The starting design, an 89-residue minibinder, lay with its first and fourth helices against a helical surface of a maltose/galactoside acetyltransferase domain-containing protein from Colpodellida. Nothing was measured: all structures and outcomes here are computed predictions.

Target: MDLIREKDGASRRRRFENEEFRKMVSGELYRVDELLNSGLREAKIICEAYNNRRAADVSAAANMPLLRMLFGAVGEGSFIEPPLRVDYGFNTELGRDVYMNYDTVILDVAPVKIGSFVKFGPGVHIYTAGHPLDPQQRKDKLEYGQPITIEDNVWVGGRVCVMPGVTIGRNSVIGAGSVVTKSIPPDCVAVGVPCKVVRKLPTTDGQDQNGNGQDEVKGA

Starting binder: KKDDDDDDLLEELADFLYLFDSYTEDFSKEQREAILRLLARFMMNPPKSLDELRKLINKNVSLNKEQKEVIEGLALILDNIKKKYQERR

The binder's Leu19, Tyr23, Leu74, Leu76 and Ile77 covered a greasy patch that included target Ile46, Leu66 and Met69. Around it, binder Asp15, Glu25, Asp26, Glu69 and Lys84 formed salt bridges with target Arg41, Arg14, Lys7, Arg68 and Glu48, respectively. Each candidate was made from, and compared with, the best design so far, called the reference.

## Candidate 1

Leu19→Met, Tyr23→Leu and Lys84→Tyr were predicted to be far worse. Leu23 still met target Met69 but, lacking tyrosine's hydroxyl, lost the hydrogen bonds to the backbone of target Asp8 and Met69. Tyr84 gave up the salt bridge to target Glu48, while Met19 traded target Arg12 for Ile45. The lost polar bonds may explain the decline.

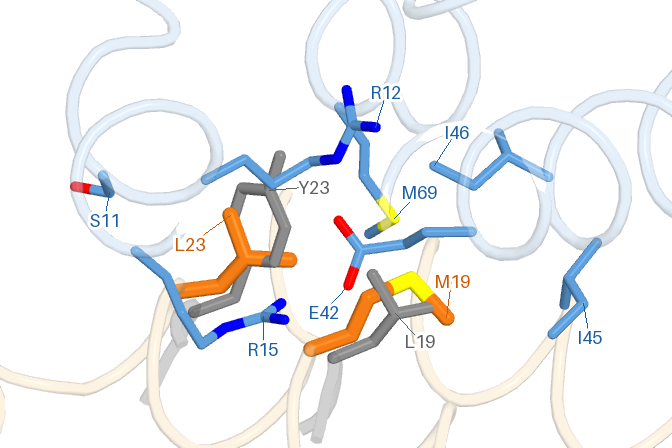
Tyr23→Leu and Leu19→Met near target Arg12, Ile45 and Met69, with old side chains gray, new ones orange and target residues blue. Throughout, dashed lines are the polar contacts of just the one model drawn; the text follows the consensus of the predictions, so the two can differ.

## Candidate 2

In the Glu11→Gln, Leu19→Ile, Tyr23→Met variant, the binder's predicted hold was stronger. Gln11 reached target Arg41, and Ile19 left target Arg12 while adding Ile45 and Met69. Flexible Met23 lay along target Lys7, Asp8, Arg12 and Met69. Fuller nonpolar coverage plausibly outweighed the loss of tyrosine's hydrogen bonds. All three substitutions entered the reference.

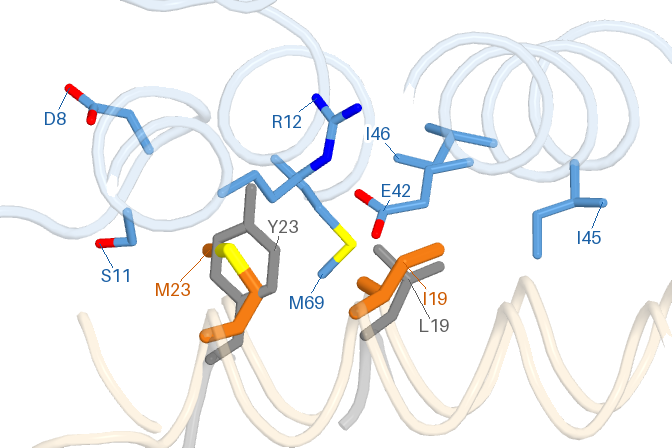
Tyr23→Met and Leu19→Ile beside target Asp8, Arg12, Ile45 and Met69.

## Candidate 3

The binder received Gln11→Asn, Met23→Ile and Leu74→Tyr, and the computed outcome was a steep decline. Shorter Asn11 lost target Arg41, branched Ile23 retained only target Met69, and bulky Tyr74 merely grazed that methionine. Every substitution thinned the interface, so none could be singled out.

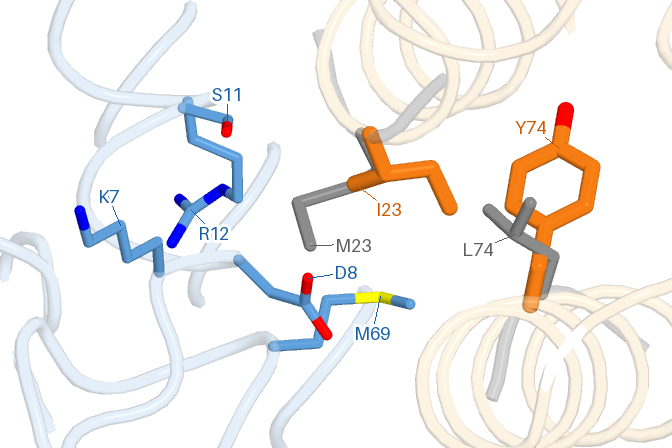
Met23→Ile and Leu74→Tyr with target Lys7, Asp8, Arg12 and Met69.

## Candidate 4

With Met23→Glu, Leu50→Phe and Leu76→Ile, the target was expected to be held more weakly. Glu23 kept only target Met69, where a charge was probably unwelcome. Phe50 lost leucine's contact with target Ala62, although Ile76 kept target Leu66 and added Arg53.

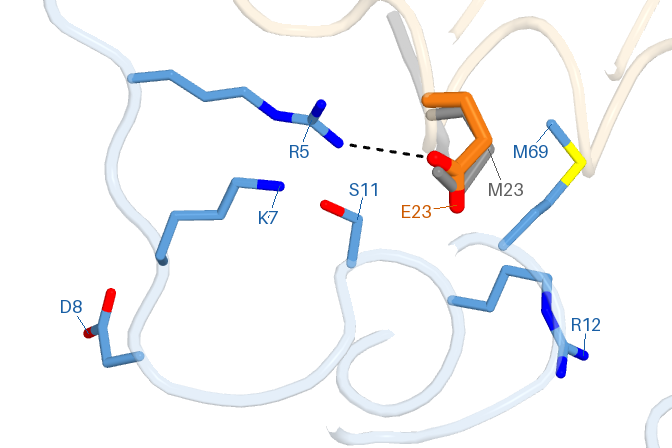
Met23→Glu amid target Lys7, Asp8, Arg12 and Met69.

## Candidate 5

Ile19→Tyr, Ser22→Gln and Met23→His were a large predicted setback. The binder could not be placed reliably, so no new contacts could be read. A large ring may have been hard to fit where Ile19 had nestled against target Ile45 and Ile46.

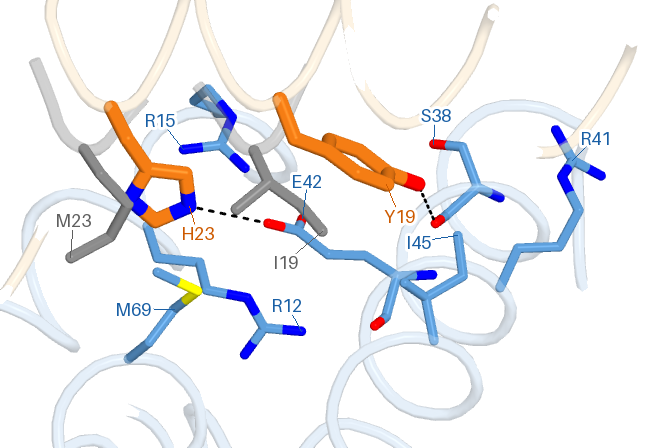
Ile19→Tyr and Met23→His near target Arg12, Glu42, Ile45 and Met69.

## Candidate 6

For Glu12→Ala, Tyr18→Asn and Glu66→Asp, the computed call was no real difference. Ala12 removed a negative charge near target Glu48 but also most of the contact with target Ile45, perhaps an even trade. Asn18 touched target Arg15 as tyrosine had, and Asp66 lost only a faint contact with target Lys7. None was kept.

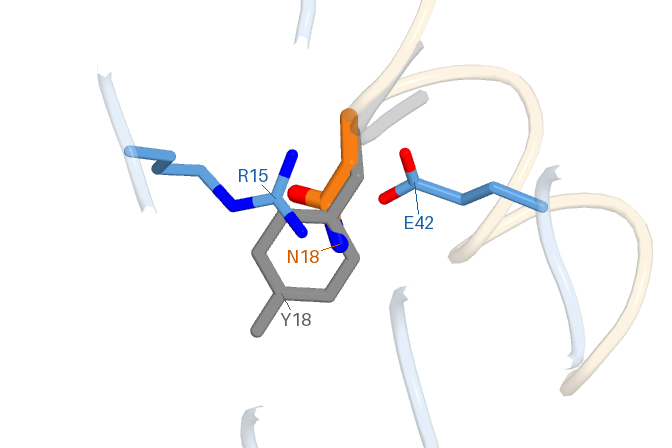
Tyr18→Asn beside target Arg15 and Glu42.

## Candidate 7

In the Asp15→Arg, Asp26→Asn, Asn80→Ser variant, the modelled hold was weaker. Arg15 put a positive charge beside target Arg41, replacing a salt bridge with likely repulsion. Neutral Asn26 lost the bridge to target Lys7, and shorter Ser80 lost the hydrogen bond to target Asn52.

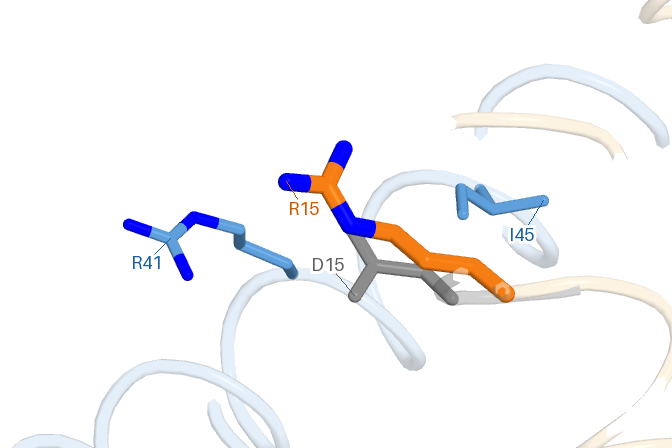
Asp15→Arg next to target Arg41 and Ile45.

## Candidate 8

Glu69→Gln, Gly73→Ser and Asn80→Phe were introduced, and predicted binding declined. Ser73 sat more closely against target Pro65, Leu66 and Met69, and Phe80 spread across target Glu48, Ala49 and Asn52. However, Gln69 lost the salt bridge to target Arg68, and Phe80 could not hydrogen-bond to target Asn52. The added contact apparently did not compensate.

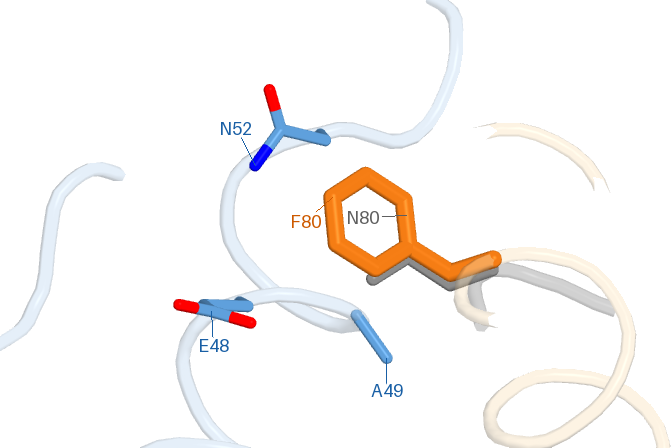
Asn80→Phe against target Glu48, Ala49 and Asn52.

## Candidate 9

With Met23→Gln, Glu66→Asp and Ile77→Val, the target was expected to be held about equally tightly. Gln23, unbranched near the backbone like methionine, covered less surface but kept target Met69 and hydrogen-bonded to target Ser11. Asp66 gained a salt bridge to target Arg5, while smaller Val77 lost target Leu66. Gains and losses may have cancelled, and the reference stood.

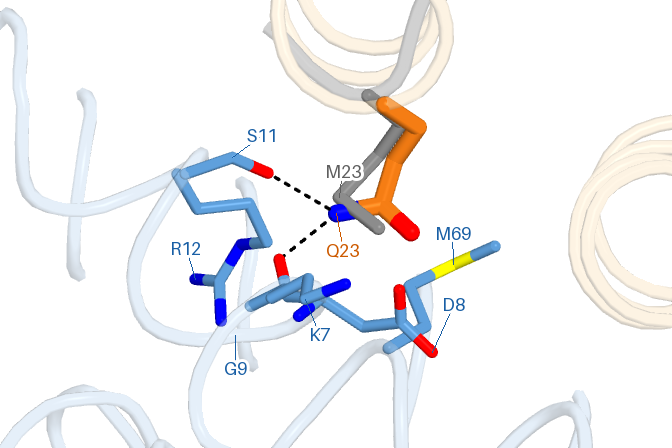
Met23→Gln with target Ser11, Arg12 and Met69.

## Candidate 10

Glu12→Ser, Ile19→Thr and Leu76→Lys were a severe predicted setback, leaving no dependable binding arrangement. Thr19 brought a hydroxyl to a position facing target Ile45 and Ile46, and Lys76 brought a charge to one facing target Leu66. Either could have undermined the greasy core.

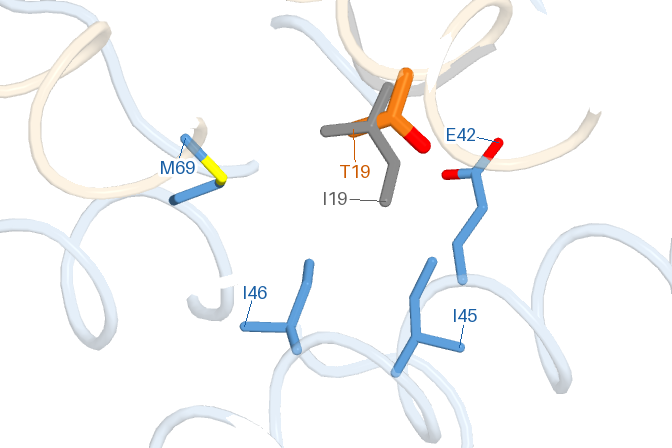
Ile19→Thr, laid onto the reference's pose, near target Ile45, Ile46 and Met69.

## Candidate 11

For Tyr18→Asn, Pro47→Glu and Tyr85→His, the computed call was better. Asn18 stayed against target Arg15, and binder Ser22 gained a hydrogen bond to that arginine. Positions 47 and 85 made no lasting target contact before or after. Since Tyr18→Asn had also appeared in the neutral candidate 6, the contacts did not clearly explain the gain. All three substitutions were carried forward.

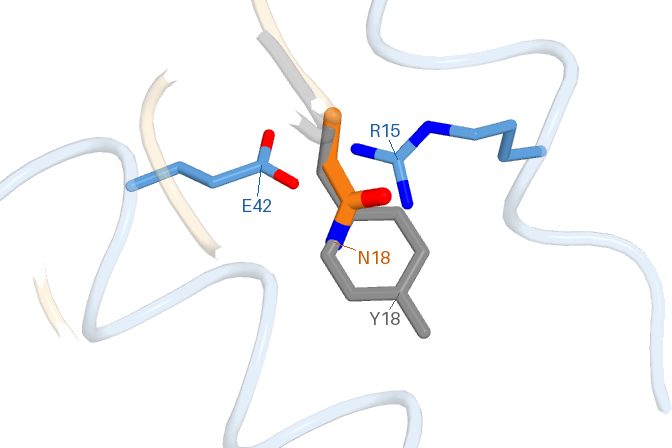
Tyr18→Asn alongside target Arg15 and Glu42.

## Candidate 12

In the Phe16→Gly, Asn64→His, Glu72→Asp variant, the predicted hold was weaker. Asp72 preserved the contact with target Pro65, position 64 remained off the interface, and Gly16 lost only a glancing touch on target Ile45. These small changes explained little, though swapping a large nonpolar residue for glycine may have loosened the first helix.

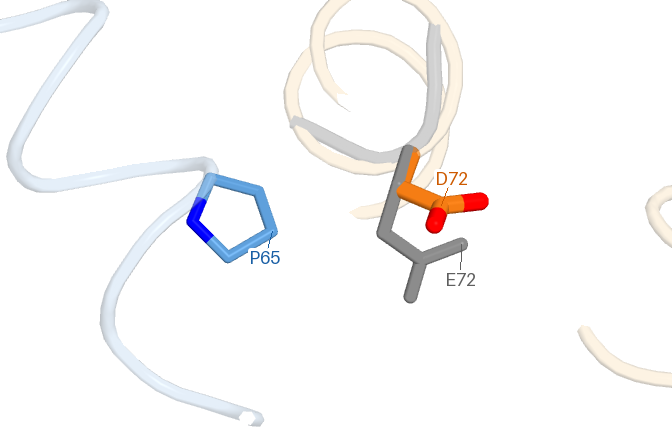
Glu72→Asp beside target Pro65.

## Candidate 13

The binder received Asp26→Glu, Glu66→Asp and Val70→Asn, with essentially no change in computed binding. Longer Glu26 turned a simple contact with target Lys7 into a salt bridge, perhaps too exposed to matter. Asp66 stayed clear of the target, and Asn70 only brushed target Asp8 and Met69, as valine had. The reference was unchanged.

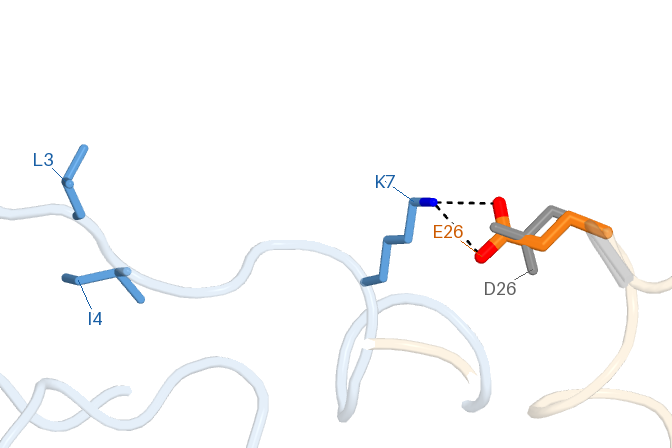
Asp26→Glu near target Ile4 and Lys7.

## Candidate 14

With Asp15→Glu, Ile19→Pro and Asn80→Gln, the target was expected to be held far more weakly. Glu15 preserved the salt bridge to target Arg41, but Gln80 lost the hydrogen bond to target Asn52. Pro19 kept only target Glu42, abandoning Ile45, Ile46 and Met69. Proline also lacks the backbone hydrogen a helix needs, making it the likeliest culprit.

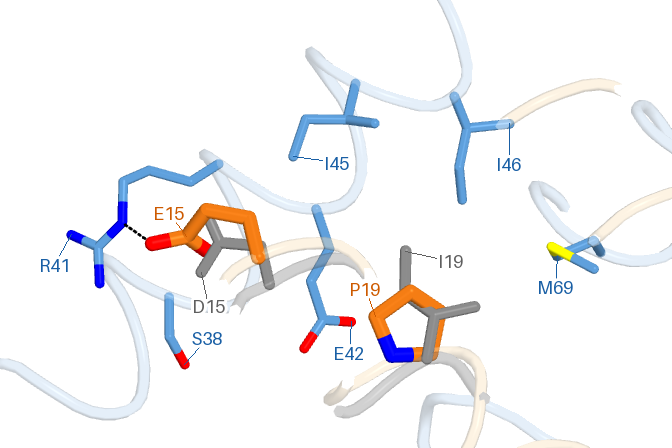
Asp15→Glu and Ile19→Pro with target Arg41, Glu42, Ile45 and Ile46.

## Candidate 15

Glu72→Leu, Leu76→Tyr and Lys84→Phe were a predicted setback. Leu72 still rested on target Pro65, and Tyr76 kept target Leu66 while reaching Arg53. Phe84 lost the salt bridge to target Glu48 and found no other partner, echoing Tyr84 in candidate 1.

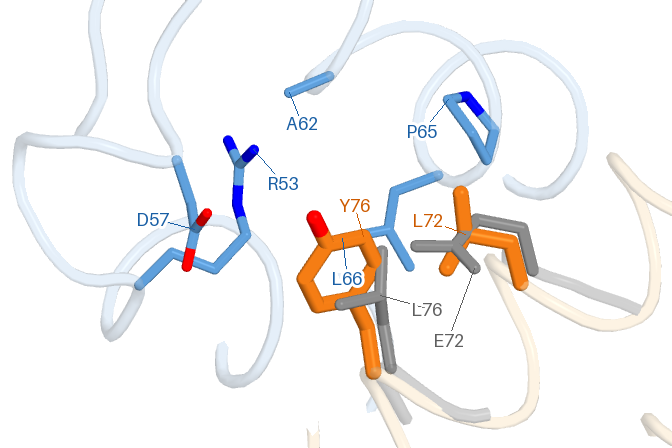
Leu76→Tyr and Glu72→Leu against target Arg53, Pro65 and Leu66.

## Candidate 16

For Ile19→Val, Ser22→Glu and Glu72→Phe, the computed call was worse. Val19, one carbon smaller, lost target Ile45 and Ile46. Glu22 replaced a hydrogen bond to target Arg15 with a salt bridge, but approached the like charge of target Glu42. Phe72 simply maintained the contact with target Pro65.

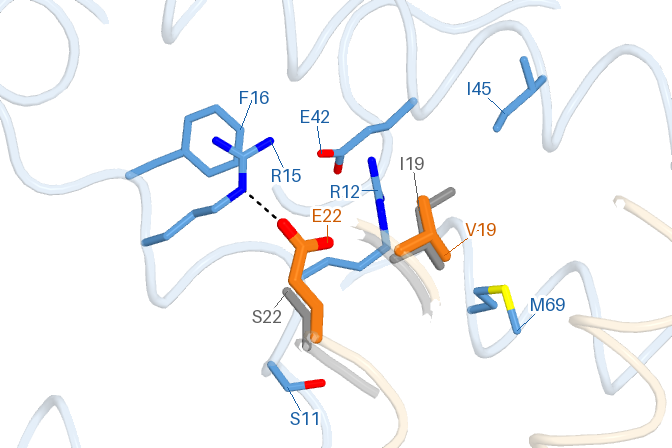
Ser22→Glu and Ile19→Val near target Arg15, Glu42 and Ile45.

## Candidate 17

In the Ile19→Val, Glu69→Ala, Glu72→Asp variant, the modelled hold was weaker. Val19 again fell short of target Ile45 and Ile46. Ala69 escaped the like charge of target Asp8 but lost the salt bridge to target Arg68 and most contact with Pro65, which Asp72 still touched. Valine's repeated loss suggested that position 19 needed isoleucine's reach.

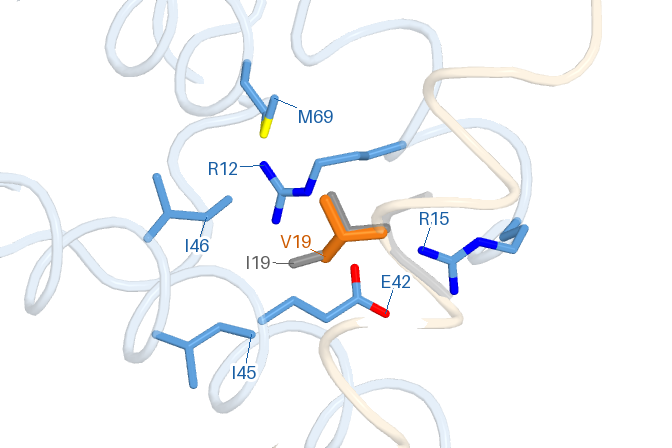
Ile19→Val facing target Ile45, Ile46 and Met69.

## What the predictions favored

The best design was candidate 11, predicted to bind better than the start and with a confidently modelled interface. It carried Glu11→Gln, Tyr18→Asn, Leu19→Ile, Tyr23→Met, Pro47→Glu and Tyr85→His.

Final binder: KKDDDDDDLLQELADFLNIFDSMTEDFSKEQREAILRLLARFMMNPEKSLDELRKLINKNVSLNKEQKEVIEGLALILDNIKKKHQERR

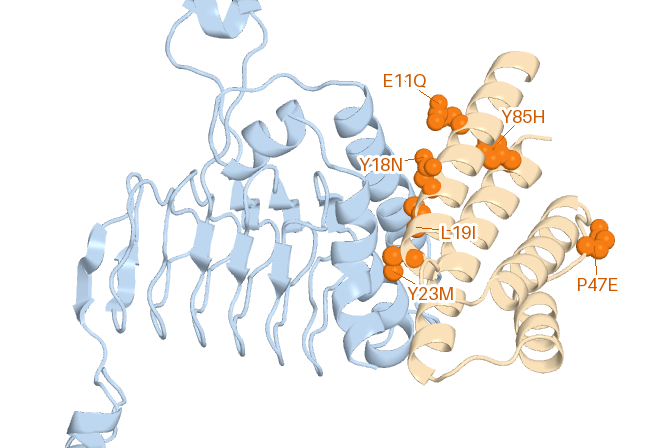
The whole final complex, with the target pale blue, the binder pale orange and side chains that differ from the start as orange spheres.

Because substitutions always came in groups, the preference at any one position remained an inference. At the core, the predictions favored medium-sized aliphatic side chains: binder Ile19, Leu74, Leu76 and Ile77 over target Ile45, Ile46, Leu66 and Met69. Position 23 suited a long, flexible, uncharged residue spanning target Arg12 and Met69, with methionine favored and glutamine apparently tolerated.

At the rim, they favored matched polar partners: an acid at binder position 15 for target Arg41, Glu69 for target Arg68, Lys84 for target Glu48, Ser22 for target Arg15 and Asn80 for target Asn52. Binder Glu72 was also best left beside target Pro65, although contacts did not show why.

The predictions argued against smaller, polar or aromatic residues at binder position 19, proline or glycine within the first helix, a positive charge facing target Arg41, and trading the rim's polar bonds for aromatic bulk.